Researcher: The target is a bacterial archease domain-containing protein: MKKYEFLEHPSELKIRSFGKDLSEVFVNSALAMMEFLFDKVPKNKIQYERIEVEANNLESLLVDWLADILYLSNSKKRIYLDFKVLEFSDHKIVADVGSQKALAKDDIKAVTYHELSINKQNDLWQATVVYDI

The starting antibody Fv is: VH: QVQLQQSGPRLVRPSQTLSLTCAISGDSVSKRRVTWSWIRQSPSRGLEWLGRTRYWSEWSDDYAVSVKSRITVNPDTSRNQFTLQLNSVTPEDTALYYCARLDRERGKRQGYFAYWGQGTLVTVSS VL: QSALTQPASVSGSPGQSITISCTGTSSNIGGYDYVSWYQQHPDKAPKVLLYEVSKRPSGVSSRFSGSKSGNTASLTISGLQAEDQADYHCSSVTKNNKRVFGGGTKLTVL

Modeller: Binding has not been measured; every structure and outcome here is a computed prediction.

Researcher: Residues are numbered sequentially along each chain, with H: and L: marking the antibody's heavy and light chains and no prefix for the target. Is H:R33K, in CDR-H1, a gain, a loss or neutral for binding?

Modeller: A large predicted loss. H:R33 forms salt bridges with D39 and D106 while hydrogen bonding to the backbone of F36 and F38. With lysine, the antibody has no reliable placement on the target. The charge is unchanged, so the site probably needs arginine's broad guanidinium group, which can bridge several acceptors. The starting design remains the running best.

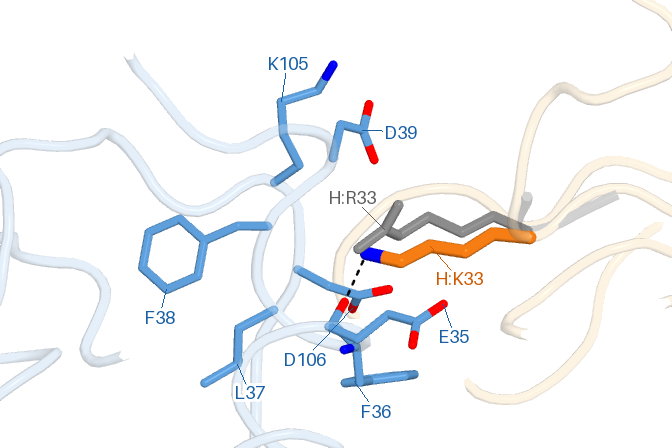
H:R33K is shown near F36, F38, D39 and D106, with the old side chain gray, the new one orange and target residues blue. Each close-up shows one of several predicted models, with close polar atoms joined by dashes; only those that persist from model to model count as bonds in the text.

Researcher: Is H:W56I, in CDR-H2, favourable or unfavourable for binding?

Modeller: Strongly unfavourable in the prediction. H:W56 rests against F6 and F36, and with isoleucine the complex becomes uncertain. Isoleucine is hydrophobic too, but its branch next to the backbone may be the wrong shape for this aromatic patch.

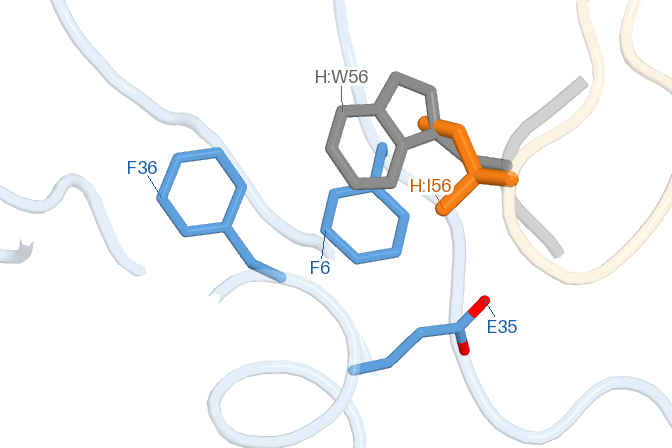
H:W56I is shown with target residues F6, E35 and F36.

Researcher: Is the H:R32K version, in CDR-H1, a better binder than the running best?

Modeller: Yes, it is predicted to be better. Arginine hydrogen bonds to the backbone of D39. Lysine instead lies against D39, hydrogen bonds to the backbone of E35 and F38, and makes a salt bridge with E35. Its compact charged tip seems to suit the acceptors around this helix end. Elsewhere, H:S57 now meets E35 and H:R109 packs against E12. H:R32K is carried forward.

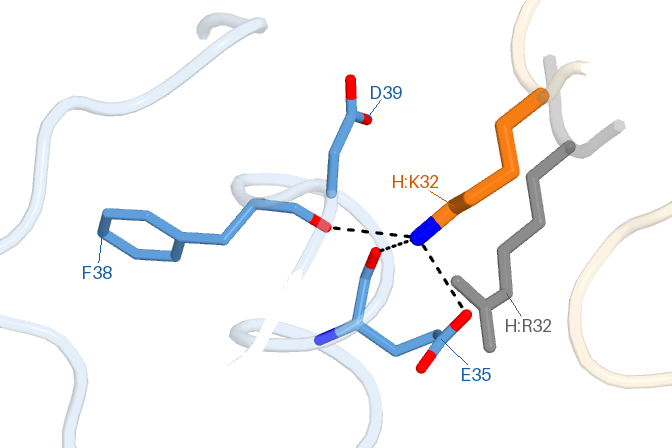
H:R32K is shown beside E35, F38 and D39.

Researcher: How would you label H:S57Y in CDR-H2: gain, loss or neutral?

Modeller: A loss, and a large one as modelled. The small serine sits against E35, whereas the tyrosine variant finds no convincing binding arrangement. The ring may be hard to accommodate in the present setting, with bulky H:W56 next door.

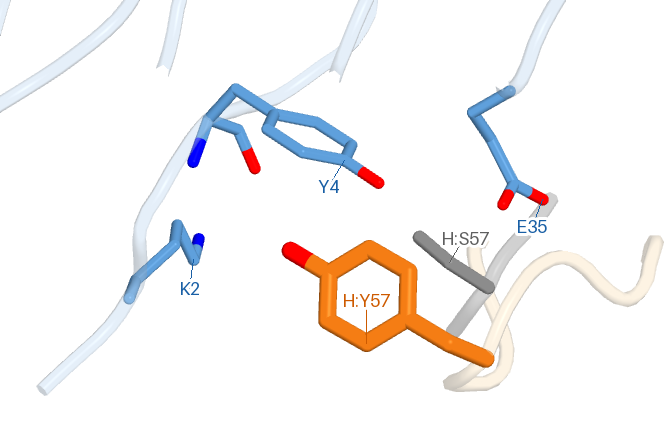
H:S57Y is laid onto the earlier design's pose, near K2, Y4 and E35.

Researcher: Does H:G107V, in CDR-H3, favour or disfavour binding?

Modeller: It is expected to disfavour it heavily. The backbone of H:G107 hydrogen bonds to D106, and with valine the antibody cannot be placed with confidence. Glycine allows backbone angles that other residues resist, and this loop may depend on them.

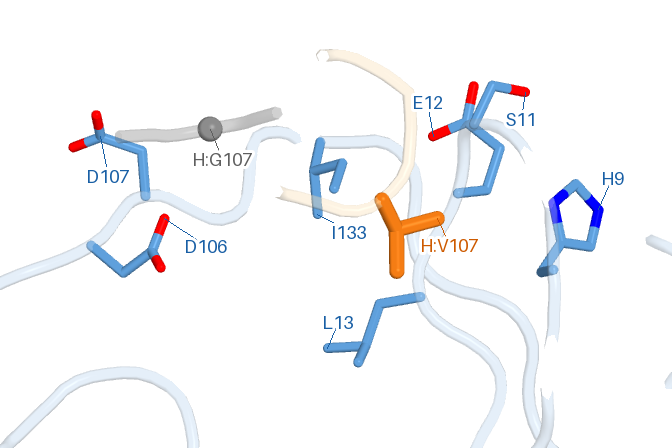
H:G107V is overlaid on the earlier design's pose, among S11, E12, D106, D107 and I133.

Researcher: Does H:G107F make a better binder than the running best?

Modeller: No, a far poorer one by prediction. Again, glycine's backbone contact with D106 gives way to an uncertain complex. With both a branched and an aromatic side chain faring badly, I infer that the loop needs glycine's flexibility or its small size.

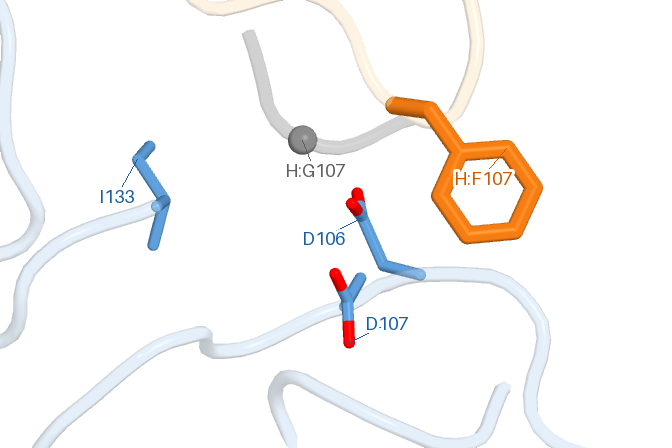
H:G107F is shown with D106, D107 and I133.

Researcher: Back in CDR-H2, is H:W56L a gain, a loss or neutral?

Modeller: Neutral, as computed. Leucine keeps tryptophan's contact with F6 but not with F36. H:S57 picks up Y4, and H:R109 pairs with D132 while approaching the like-charged K109. CDR-H3 also loses hydrogen bonds to D106 and E12. Leucine branches farther from the backbone than isoleucine, which may be why it is tolerated. The running best keeps tryptophan.

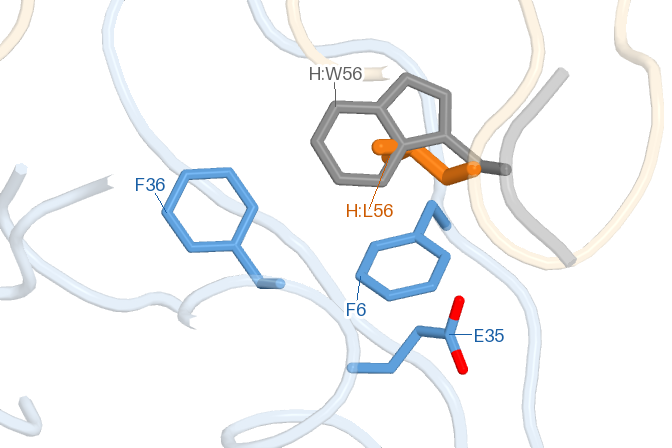
H:W56L is shown next to F6, E35 and F36.

Researcher: Is the CDR-H3 substitution H:R106L favourable or unfavourable?

Modeller: Very unfavourable for predicted binding. H:R106 lies along K105, D106 and D107, hydrogen bonds to the backbone of A104 and D106, and forms a salt bridge with D107. The leucine variant has no dependable pose. A shorter, uncharged side chain without hydrogen bond donors is presumably a poor match for this acidic loop.

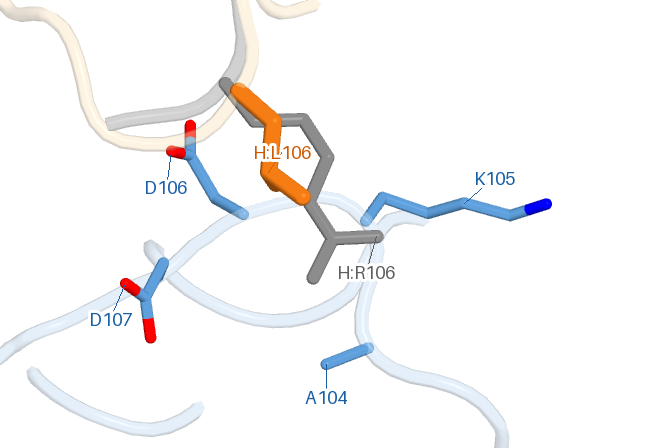
H:R106L is shown with A104, K105, D106 and D107.

Researcher: Would L:K95L, in CDR-L3, bind better than the running best?

Modeller: No, it is modelled as a poorer binder. Lysine and leucine both only graze P10. Elsewhere, H:R54 gains a hydrogen bond to the F6 backbone and H:R109 a salt bridge with E12, though it also nears K109. H:S57 leaves E35, and CDR-H3 loses hydrogen bonds to D106. These mixed shifts do not clearly explain the result.

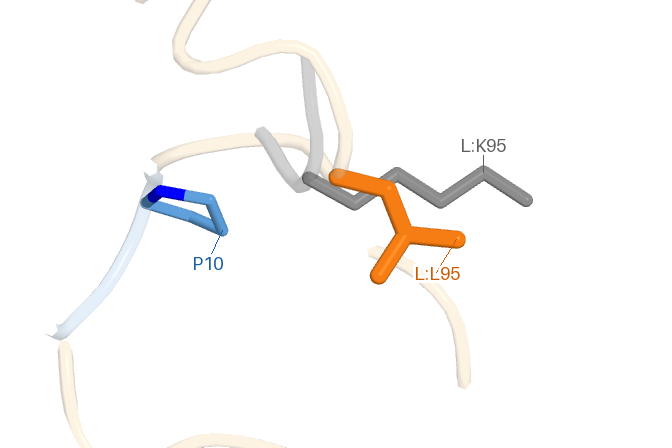
L:K95L is shown beside target residue P10.

Researcher: Gain, loss or neutral for H:R54Y, in CDR-H2?

Modeller: A large loss in predicted binding. H:R54 makes a salt bridge with E8, and with tyrosine no well-defined complex emerges. E8 also pairs with H:R52 and lies close to the acidic framework residue H:D62, so positive charge is probably valuable here.

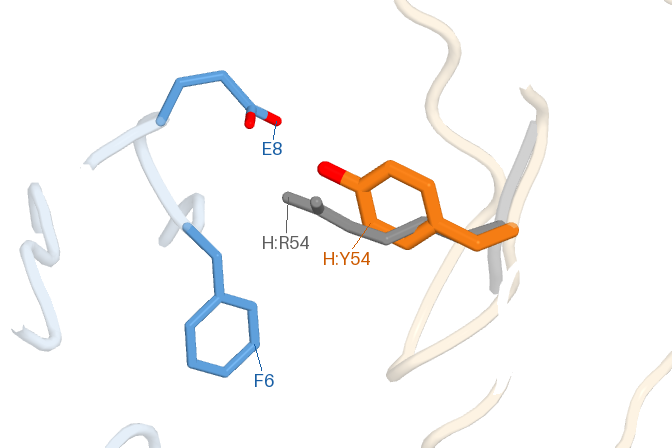
H:R54Y is superimposed on the earlier design's pose, with F6 and E8.

Researcher: Is L:Y34L, in CDR-L1, favourable or unfavourable?

Modeller: Favourable, according to the prediction. Tyrosine contacts S11, while leucine touches both P10 and S11, perhaps because its aliphatic surface fits the proline ring more closely. Hydrogen bonds appear from H:R33 to F38, H:R54 to F6 and H:S57 to E35, while CDR-H3 loses some to D106 and E12, so the benefit may not be wholly local. L:Y34L joins H:R32K in the running best.

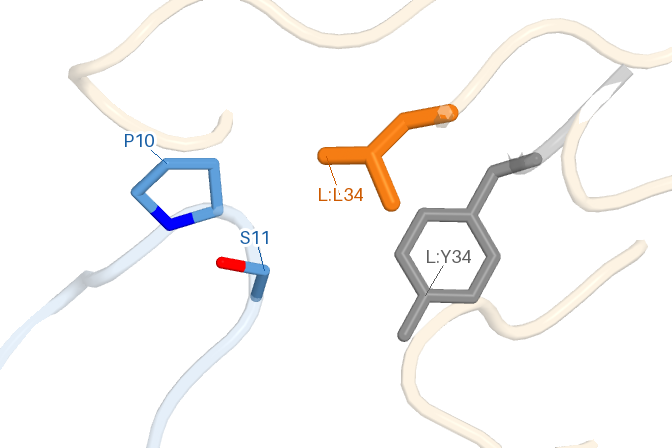
L:Y34L is shown with P10 and S11.

Researcher: Is the H:W56M version a better binder than that design?

Modeller: Yes, it is expected to bind better. Methionine reaches both F6 and F36, as tryptophan does. Its flexible, unbranched chain may adapt to the rings better than rigid tryptophan or branched leucine and isoleucine. H:R33 gains packing against D106, although its hydrogen bond to F38 goes, as does that from H:S57 to E35. H:W56M is kept.

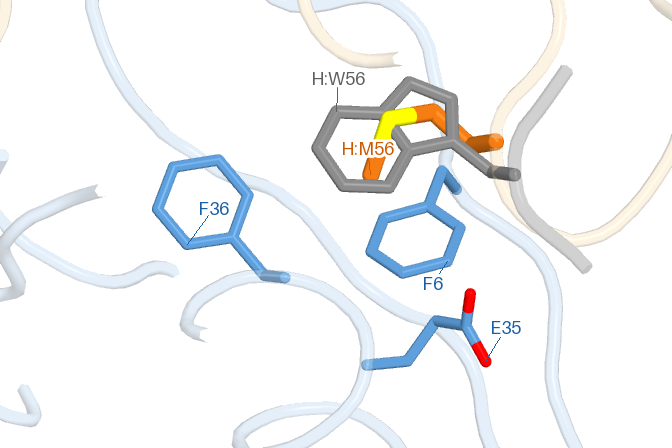
H:W56M is shown near F6, E35 and F36.

Researcher: Would you call H:R109N, in CDR-H3, a gain, a loss or neutral?

Modeller: A predicted loss. Arginine touches S11 and forms salt bridges with E12 and D132, despite nearby K109. Asparagine packs against S11 and I133 and hydrogen bonds to the backbone of H9 and E12, and H:G107 regains its bond to D106. These contacts apparently do not make up for the lost charge pairing, so arginine stays.

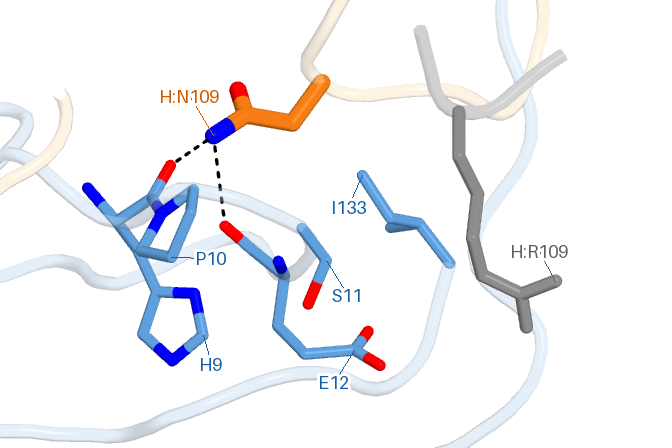
H:R109N is shown near H9, S11, E12 and I133, with the old binder laid onto the new pose.

Researcher: Is H:E58D, in CDR-H2, favourable or unfavourable?

Modeller: Neither; it looks neutral in the model. The shorter aspartate keeps the salt bridge with K2 and avoids glutamate's close approach to the like-charged E5. That relief seems to count for little, and the running best is unchanged.

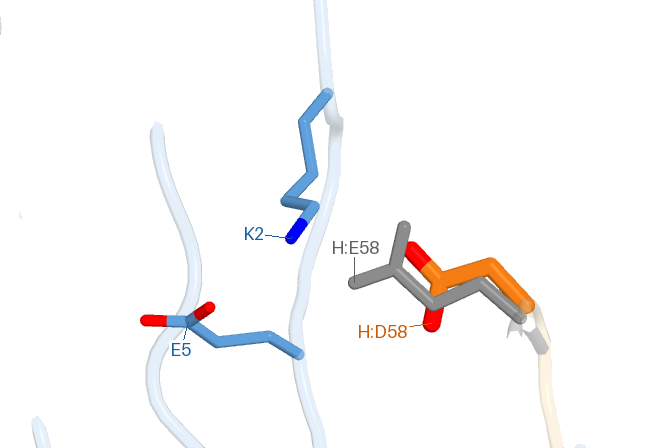
H:E58D is shown with K2 and E5.

Researcher: Does H:E58Q bind better than the running best?

Modeller: No, they are predicted to be on par. Glutamine removes both the attraction to K2 and the repulsion from E5, and only brushes K2, Y4 and E5. Taken with aspartate, this suggests that charge here contributes little overall. Glutamate stays.

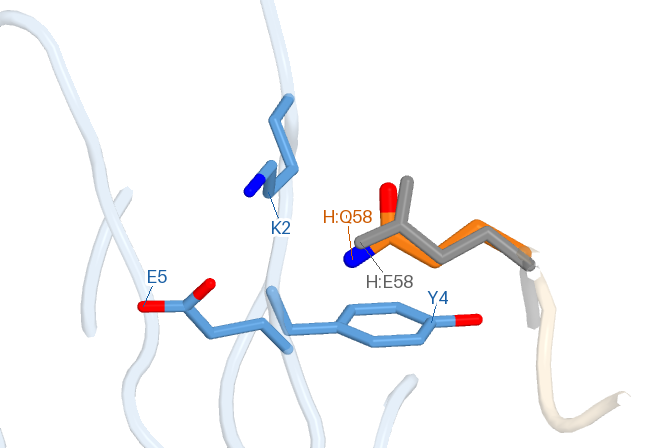
H:E58Q is shown near K2, Y4 and E5.

Researcher: On the current running best, is H:S57Y a gain, a loss or neutral?

Modeller: A predicted gain, and it is kept. Serine here contacts only Y4. Tyrosine spreads across Y4, F6 and E35 and hydrogen bonds to the backbone of K3, a setting that suits an aromatic ring with a polar tip. The same substitution does far worse in the earlier trial, before L:Y34L and H:W56M. The slimmer methionine next door plausibly makes room, but no variant separates its role from that of L:Y34L.

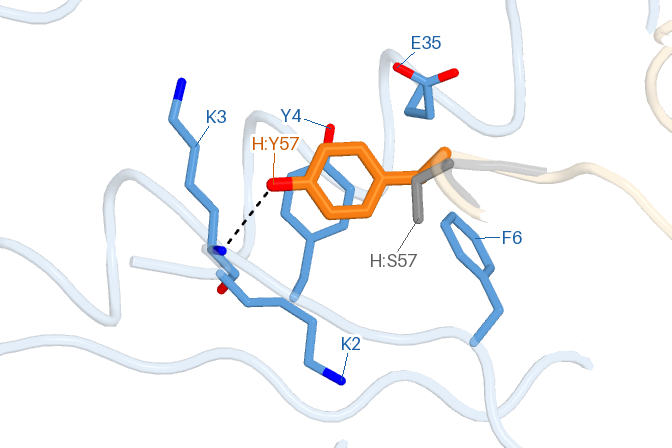
H:S57Y is shown among K2, K3, Y4, F6 and E35.

Researcher: Which design ranks highest overall?

Modeller: The one carrying H:R32K, H:W56M, H:S57Y and L:Y34L. It is predicted to bind far better than the start, with a confidently modelled interface.

Its sequence is: VH: QVQLQQSGPRLVRPSQTLSLTCAISGDSVSKKRVTWSWIRQSPSRGLEWLGRTRYMYEWSDDYAVSVKSRITVNPDTSRNQFTLQLNSVTPEDTALYYCARLDRERGKRQGYFAYWGQGTLVTVSS VL: QSALTQPASVSGSPGQSITISCTGTSSNIGGYDLVSWYQQHPDKAPKVLLYEVSKRPSGVSSRFSGSKSGNTASLTISGLQAEDQADYHCSSVTKNNKRVFGGGTKLTVL

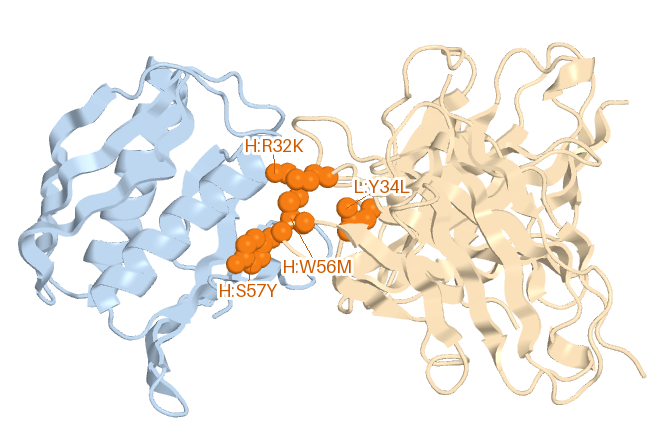
The whole final complex is shown with the target pale blue, the binder pale orange and the side chains that differ from the start as orange spheres.

Researcher: What does this target want from a binder?

Modeller: The predictions favour positive side chains facing its acidic residues: arginine at H:33 for D39 and D106, at H:54 for E8, at H:106 for D107, and at H:109 for E12 and D132. H:R52 and H:R104 also form salt bridges, though no trial tests them. Shape matters alongside charge, since lysine is preferred at H:32, beside E35, but does badly at H:33.

They also favour well-fitted packing: flexible methionine at H:56 against F6 and F36, leucine at L:34 against P10 and S11, and, with those two in place, tyrosine at H:57 over Y4 and F6. H:58 accepts glutamate, aspartate or glutamine about equally.

The changes to avoid, on these predictions, are replacing the tested arginines at H:33, H:54, H:106 and H:109, putting isoleucine at H:56, adding bulk at H:G107, and changing L:K95 to leucine. A large side chain at H:57 should be judged together with the residues around it.